Designing a minibinder against a superoxide dismutase family protein

The target is a superoxide dismutase family protein from the bacterium Caproicibacterium, and the sequence used here may be one domain of it. Enzymes of this family are best known for converting the reactive superoxide radical into oxygen and hydrogen peroxide. The binder is a small designed protein of 75 residues. Nothing here was measured: the structures are computed models, and every verdict on binding is read from those models.

Target sequence: MFPYIGKYKAFTDLIDHSEPVARAQIRGTGNYRPIHGVLRLYDAPGGTVVTAEVFRLPAEKKPCAANIFALHIHSGSSCTGTEEDPLKNTEGHFNPEDCPHPAHAGDLPPLFASRDGYACMAVFTDRFKPKDVIRRTVVIHKNPDDFTTQPAGNAGEKIACGEIYLAKRT

Starting binder sequence: RKLADEFDFSKSDPEEVKKELLALGFKEIPEKDMNTPIQKYAAAWFKKQYGEVLVLENEEALVVISPKGIFINFK

Predicted complex (target, then binder):
């Protein structure tokens, strides 16, 4: 007989013992090149479990610094752009249902970085399945999402990006 | 075993998850006691979208519980 397992432990067990169905390697751009990390997507009943682990975020060490960086899935497929806008080709937030911000399918909770620039989070979302965001991009912004301002929550400069691909295992 | 693969995380009973977290040593952070930017911002983000939420925290993580599932920030 298996012991009863609660939903919190079921959530952490999924992350710890399942293979993600998709992932993105996150890299910083321009002055933010030290940023690196990984987004992972796990298929789950009713939606997706998203994890993000990111290093070297430009966190302030001073007391009371919030160190919150917006995290969104964008509709564009490429972490490229122009000299003036290095991540222009990530386009806007992934929003197949044409909802207002912060109800875009691609709107995620932000990264909360330690003073050392480390952030790690996991969240369940019912707004998309992993297959819906293959070949989209994940973008980290310099500022927190204010979750009221259209169209992007006033999150500011795009500072890191990853292209989302299927994990190659089946 | 793959018991975790059978759970529908989109259907959450926040009070059941709260009970589970309390047994694991988390403490509930009522809105009136929220002091840090992470406590306040995480609660506000989920509250805007899903209504009332519960926030619990221990030395390893902060957890937000909503009717639509769980958010974990690992420290």
């Amino acid at each position: 007989m298996f012991p009863y397992i609660g939903k919190y432990k079921a959530f952490t067990d999924l992350i710890d013992h399942s293979e993600p169905v998709a992932r993105a390697q996150i890299r910083g751009t321009g002055n933010y090149r030290p940023i690196h990390g990984v987004l992972r997507l796990y298929d789950a009943p009713g939606g997706t479990v998203v994890t993000a682990e990111v290093f070297r975020l430009p966190a302030e060490k001073k007391p009371c610094a919030a160190n919150i960086f917006a995290l969104h899935i964008h509709s564009g497929s490429s972490c490229t752009g122009t000299e003036e806008d290095p991540l222009k080709n990530t386009e806007g937030h992934f929003n197949p249902e044409d909802c207002p911000h912060p109800a875009h399918a691609g709107d995620l909770p932000p990264l909360f970085a330690s003073r050392d620039g480390y952030a790690c989070m996991a969240v369940f979302t019912d707004r998309f399945k992993p297959k819906d965001v293959i070949r989209r991009t994940v973008v980290i912004h310099k500022n927190p999402d204010d979750f009221t301002t259209q169209p992007a929550g006033n999150a500011g400069e795009k500072i890191a990006c990853g292209e989302i691909y299927l994990a190659k295992r089946t | 075993r793959k018991l975790a693969d059978e759970f529908d995380f989109s259907k959450s009973d926040p009070e059941e998850v709260k009970k589970e977290l309390l047994a694991l040593g988390f403490k509930e952070i009522p809105e009136k006691d929220m002091n840090t930017p992470i406590q306040k911002y995480a609660a506000a983000w989920f509250k805007k979208q899903y209504g009332e939420v519960l926030v619990l925290e221990n030395e390893e993580a902060l957890v937000v519980i909503s009717p639509k599932g769980i958010f974990i920030n690992f420290k």

The site on the target is broad and mostly greasy. One part is a helix running from K7 to I15, with Y8 and F11 prominent, and the loop residues I5 and G6 just before it. Beside it lies a strand from C120 to F124, whose backbone can pair with a strand from a partner. A third part is made of loops rich in proline and aromatic residues: I68, D107 to P110, F112, P144 and F147.

The starting binder meets these parts with three regions of its own. Its N-terminal loop, including F7 and F9, sits by the target's helix. Its second helix places Y41, W45 and F46 against the proline-rich loops. Its third strand, around residues 69 to 74, pairs with the target's strand, while its first helix adds E20, whose side chain hydrogen-bonds to the backbone of the target's K7, Y8 and K9. Each round below changes one or two binder residues in the best design so far, and a change is kept only if the new design ranks higher.

The first round combines L to Q at position 3, in the N-terminal loop, with I to T at position 70, in the third strand. The pair ranks lower than the starting design, so neither is kept. L3 had packed against the target's I5, and Q3 holds no steady contact. I70 had covered K7, Y8 and F11; T70 keeps only F11, although its backbone pairing with F124 survives. A likely reason is that both substitutions put polar side chains where greasy ones had covered the target, but the round cannot say which matters more.

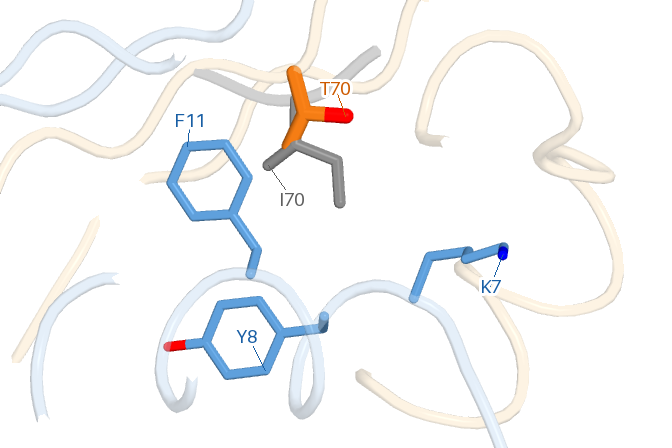
I to T at position 70 of the binder, with the old side chain in gray, the new one in orange and the target's K7, Y8 and F11 in blue. Each close-up shows one of several predicted models, with close polar atoms joined by dashes; the text goes by what most predictions agree on, which may be fewer bonds.

The next round, again from the starting design, brings L to I at position 24 in the first helix and V to R at position 63 in the second strand. The modelled interface deteriorates, and both are dropped. I24 still packs on the target's Y8 but no longer on K9. R63 actually gains, packing on Y8 and hydrogen-bonding to it where V63 had made only slight contact. Around them, F26 and I70 lose their contact with Y8. The local contacts therefore point both ways, and do not settle which substitution is responsible.

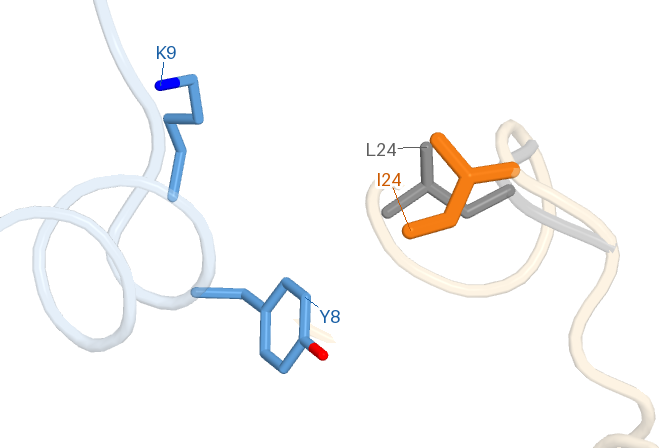
L to I at position 24 of the binder, beside the target's Y8 and K9.

Then come I to T at position 38, in the second helix, and F to Y at position 74, near the end of the third strand. Together they make a better predicted binder, and the design carrying both becomes the best design so far. T38 still packs on the target's F112, as I38 did. Y74 keeps its backbone pairing with C120 and its packing on C120 and M121, while losing A122. Nearby, the binder's E6 now reaches I5 and F7 reaches P45. The changes at the two positions themselves are too small to explain the gain, and the round does not separate them.

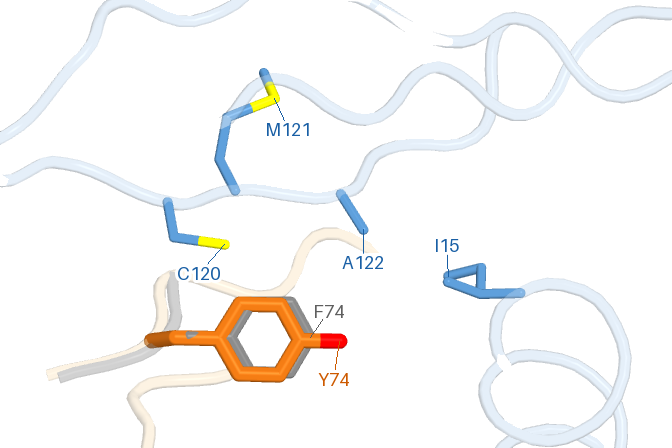
F to Y at position 74 of the binder, near the target's I15, C120, M121 and A122.

Building on that design, the following round pairs L to W at position 21, in the first helix, with Y to I at position 74. This is predicted to be strongly damaging, and the best design so far stays as it was. L21 had packed on the target's Y8; W21 leaves it for P3 and I5. I74 keeps the backbone pairing with C120 but exchanges M121 for F2. The N-terminal loop shifts too, with D5 losing its backbone hydrogen bond to K7. The bulk of tryptophan and the loss of an aromatic ring at position 74 are both plausible causes, and they cannot be told apart here.

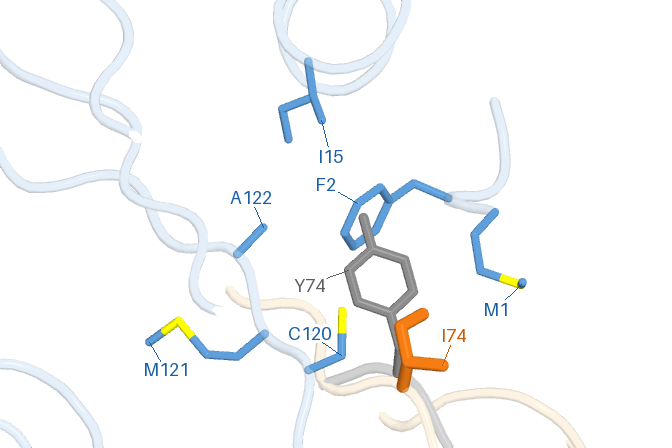
Y to I at position 74 of the binder, with the target's M1, F2, I15, C120, M121 and A122.

A single substitution comes next: G to T at position 69, at the start of the third strand. The modelled interface improves, and T69 joins the best design so far. G69 has no side chain to offer and made only slight contact with the target's F124. The side chain of T69 hydrogen-bonds to the backbone of F124, right beside the existing strand pairing. Elsewhere, K48 and Q49 gain contacts with P102, while K68 gives up its salt bridge with D126. The added hydrogen bond is the likeliest reason for the gain, since this substitution was made alone.

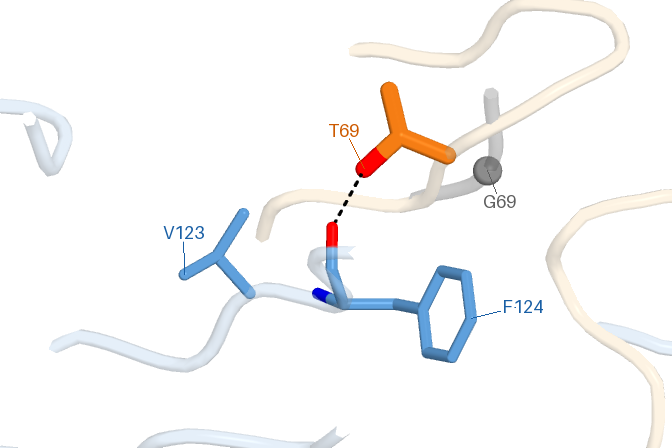
G to T at position 69 of the binder, next to the target's V123 and F124.

With T69 in place, the next round tries F to L at position 7, in the N-terminal loop, alongside F to Y at position 71, in the third strand. The pair is predicted to be tolerated, with no real change in rank, so neither is adopted. F7 had packed on the target's I5, A10 and P45, and L7 only grazes the last two. Y71 still covers P109, M121 and V123 but gives up F112. Tyrosine keeps the aromatic ring of phenylalanine, which may be why position 71 accepts it.

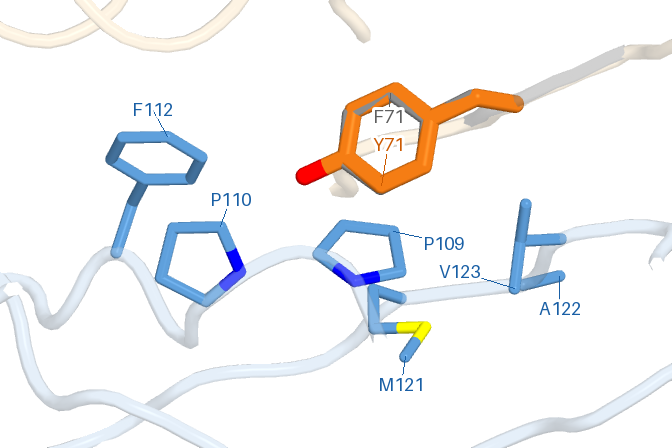
F to Y at position 71 of the binder, among the target's P109, P110, F112, M121, A122 and V123.

D to E at position 5, also in the N-terminal loop, is tested alone. It ranks level with the best design so far, which is left unchanged. The backbone of D5 had hydrogen-bonded to the target's K7; in the new model that bond is gone, and the side chain of E5 hydrogen-bonds to S18 instead. The negative charge is the same, and one polar contact replaces another, which fits the flat result.

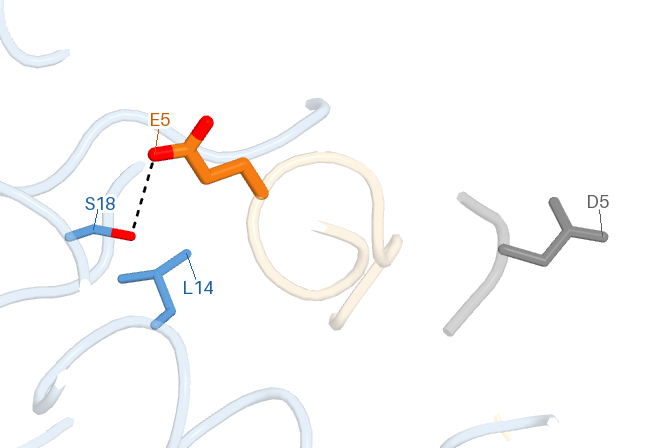
D to E at position 5 of the binder, with the old binder laid onto the new pose and the target's L14 and S18 shown.

The round after this joins F to G at position 7 with Y to K at position 41, in the second helix. Surprisingly for two such drastic changes, the design holds its rank, though it does not improve and is not kept. G7 has only slight contact with the target's A44 and P45. K41 still packs on I68 and F112 but loses P110, P144, F147 and the side-chain hydrogen bond to the backbone of D145. So many lost contacts would suggest a poorer design, and the model does not show what makes up for them.

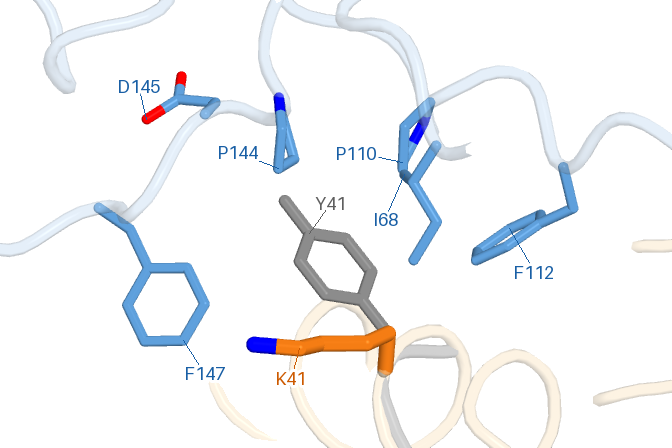
Y to K at position 41 of the binder, facing the target's I68, P110, F112, P144, D145 and F147.

Now K to F at position 68, in the loop before the third strand, is combined with F to L at position 71. The result is a poorer predicted binder, and the best design so far stands. F68 makes no more of the target than K68 did, each just grazing F124. L71 keeps P109, M121 and V123 but loses F112. Y71 lost F112 as well without a drop in rank, so that contact alone is not the answer. Leucine's missing aromatic ring is a better guess, although F68 may share the blame.

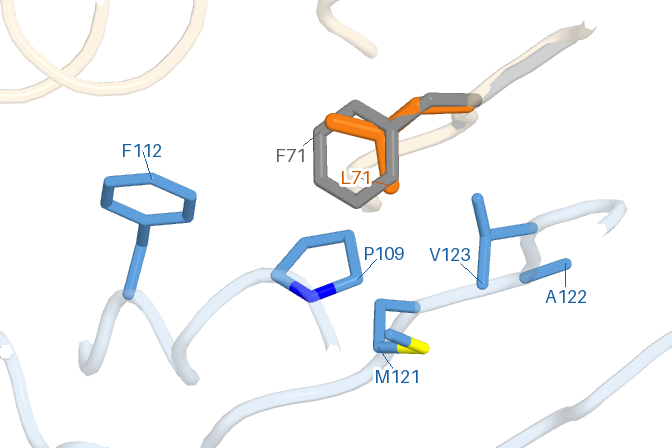
F to L at position 71 of the binder, by the target's P109, F112, M121, A122 and V123.

Position 5 returns with D to W, a far larger and greasier residue. There is again no meaningful change in rank, and D5 remains. The backbone hydrogen bond to the target's K7 disappears, while W5 packs on I5. One kind of contact seems to stand in for the other, as it did with E5.

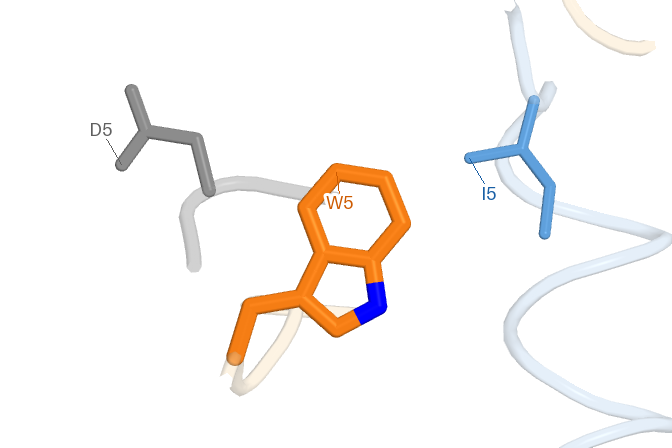
D to W at position 5 of the binder, with the old binder laid onto the new pose and the target's I5 shown.

F to L at position 7 is next tried by itself. Its rank is essentially unchanged, so F7 stays. L7 packs on the target's P45 but loses I5 and A10. Leucine is smaller than phenylalanine yet still greasy, which may be enough at a position that appears to carry little of the predicted binding.

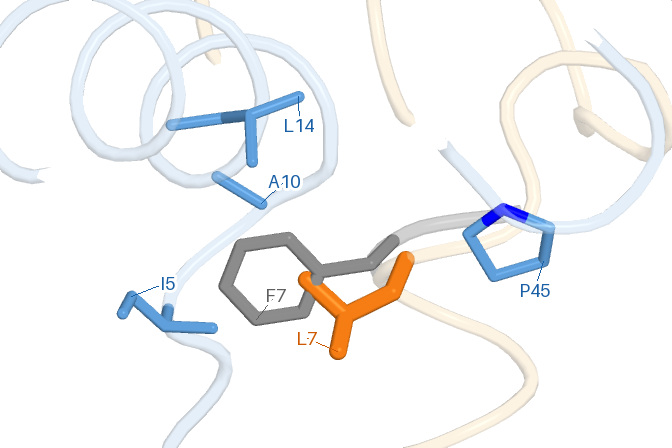
F to L at position 7 of the binder, near the target's I5, A10, L14 and P45.

Y to F at position 74 restores the residue of the starting design, this time with T38 and T69 present. The two versions rank about the same, and Y74 is retained. F74 makes the same listed contacts as Y74: backbone pairing with the target's C120, and packing on C120 and M121. The two side chains differ only by a hydroxyl group, which evidently matters little to the prediction in this setting.

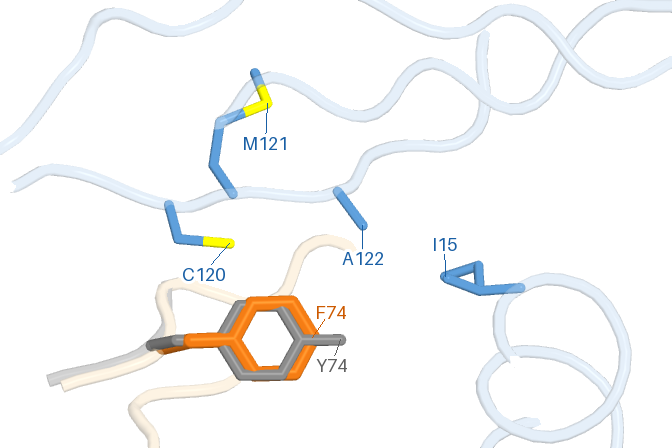
Y to F at position 74 of the binder, with the target's I15, C120, M121 and A122.

In the first helix, E to D at position 20 shortens an acidic side chain. The substitution is predicted to be tolerated, but brings no gain and is not carried forward. E20 had packed on the target's G6 and Y8 and hydrogen-bonded to the backbone of K7, Y8 and K9. D20, being shorter, keeps only slight contact with G6 and K7. Meanwhile the side chain of the binder's E6 hydrogen-bonds to the backbone of I5, which may partly compensate.

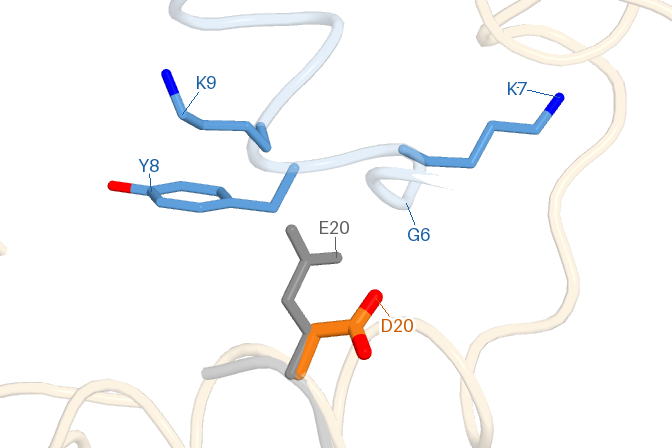
E to D at position 20 of the binder, beside the target's G6, K7, Y8 and K9.

Two neighbours in the second helix change together: Y to M at position 41 and A to Y at position 42. The new design neither gains nor loses appreciably, and the best design so far is untouched. M41 keeps the target's I68, P110 and F112 but loses P144, F147 and the hydrogen bond to the backbone of D145. Y42 packs on P110 and F112 and hydrogen-bonds to the backbone of both, where A42 had only packed on F112. The new tyrosine may offset what its neighbour gives up.

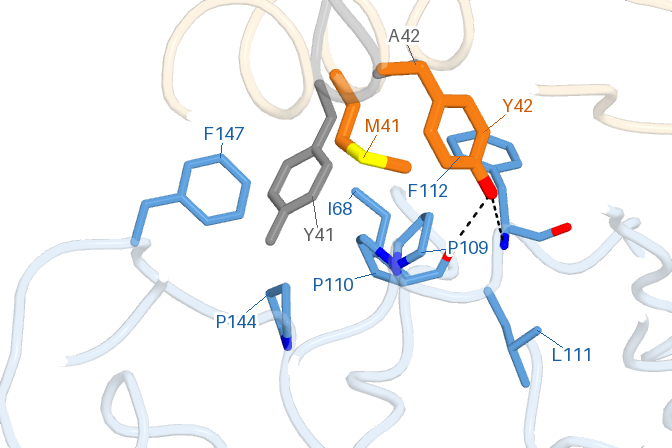
Y to M at position 41 and A to Y at position 42 of the binder, around the target's I68, P109, P110, L111, F112, P144 and F147.

I to L at position 70 revisits the third strand. This version is on a par with the best design so far, and I70 is kept. L70 still packs on the target's F11 and keeps the backbone pairing with F124, but loses K7. Leucine is as greasy as isoleucine and similar in size, which fits its being accepted.

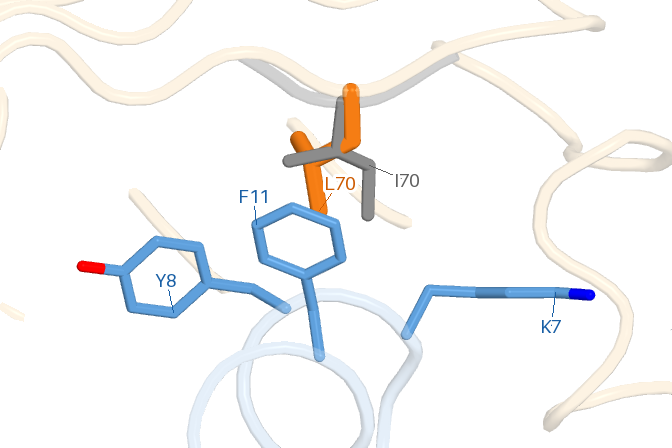
I to L at position 70 of the binder, with the target's K7, Y8 and F11.

The N-terminal loop then takes two substitutions at once, D to Q at position 5 and F to Y at position 7. The pair causes no clear shift in rank and is set aside. Q5 only skims the target's L14 and P45, and the backbone hydrogen bond to K7 is gone. Y7 packs on Y4, I5, K7 and A10, and its side chain hydrogen-bonds to the backbone of I5. The richer contacts at position 7 may simply balance the losses at position 5.

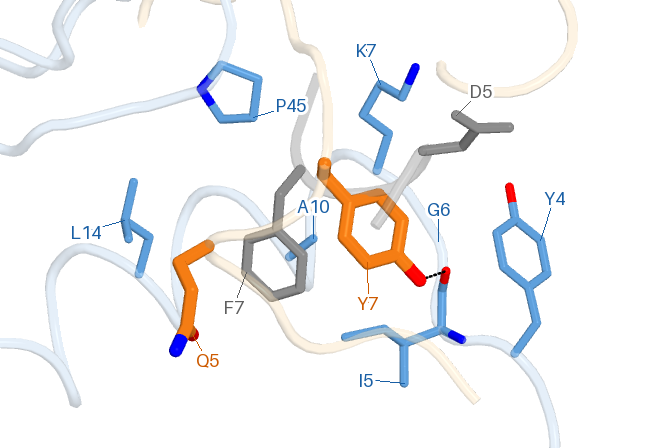
D to Q at position 5 and F to Y at position 7 of the binder, near the target's Y4, I5, G6, K7, A10, L14 and P45.

Finally, T to V at position 38 swaps a polar side chain for a greasy one of similar size. The predicted rank barely moves, and T38 stays. Both residues pack on the target's F112, and that shared contact probably matters more than polarity here.

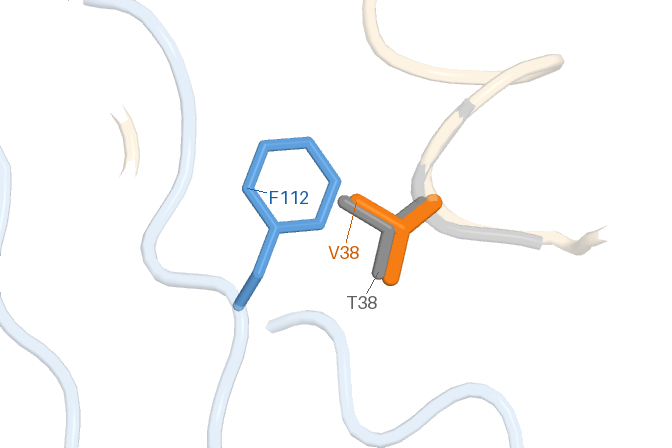
T to V at position 38 of the binder, against the target's F112.

The overall best is therefore the design reached with G to T at position 69. It differs from the starting design at three positions, carrying T38, T69 and Y74, and it ranks far higher in the predictions.

Final binder sequence: RKLADEFDFSKSDPEEVKKELLALGFKEIPEKDMNTPTQKYAAAWFKKQYGEVLVLENEEALVVISPKTIFINYK

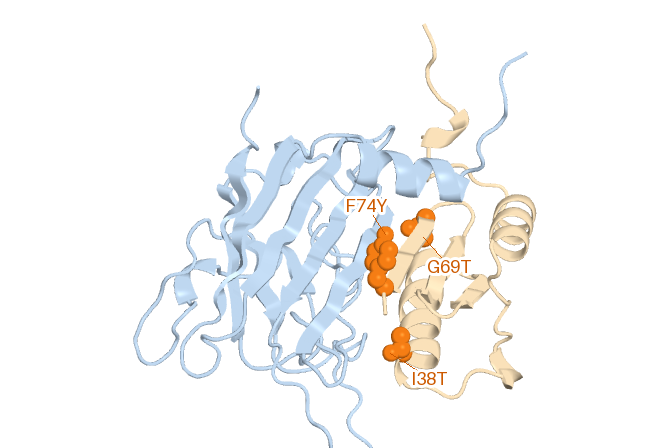
The whole final complex, with the target in pale blue, the binder in pale orange and the side chains that differ from the starting design as orange spheres.

What the predictions favor, above all, is a binder strand that pairs with the target's C120 to F124 and carries suitable side chains. Position 69 gives the clearest lesson: threonine, which can hydrogen-bond to the backbone of F124, is better than glycine. Position 70 suits a greasy side chain such as isoleucine or leucine; threonine there was part of a losing pair. Positions 71 and 74 both accept phenylalanine or tyrosine, while leucine at 71 and isoleucine at 74 appeared only in designs that fell, each with a second substitution that may share the fault.

On the second helix, W45 and F46 fill the proline-rich loops in the final model, as F9 does beside the target's helix, but none of the three was varied, so their importance is inferred from contacts alone. Position 38 needs only a modest side chain against F112, and threonine and valine serve equally. Position 41 is more forgiving than its many contacts suggest, though lysine and methionine were each tried with a partner. In the first helix, aspartate can replace E20 in the predictions despite losing its hydrogen bonds.

Positions 5 and 7 tolerate wide variation, making them poor places to look for large gains but reasonable ones to adjust for other reasons. The things to avoid, with the caution that paired substitutions demand, are polar replacements for greasy residues at positions 3 and 70, tryptophan at 21, arginine at 63 together with isoleucine at 24, and the loss of aromatic rings from the pairing strand.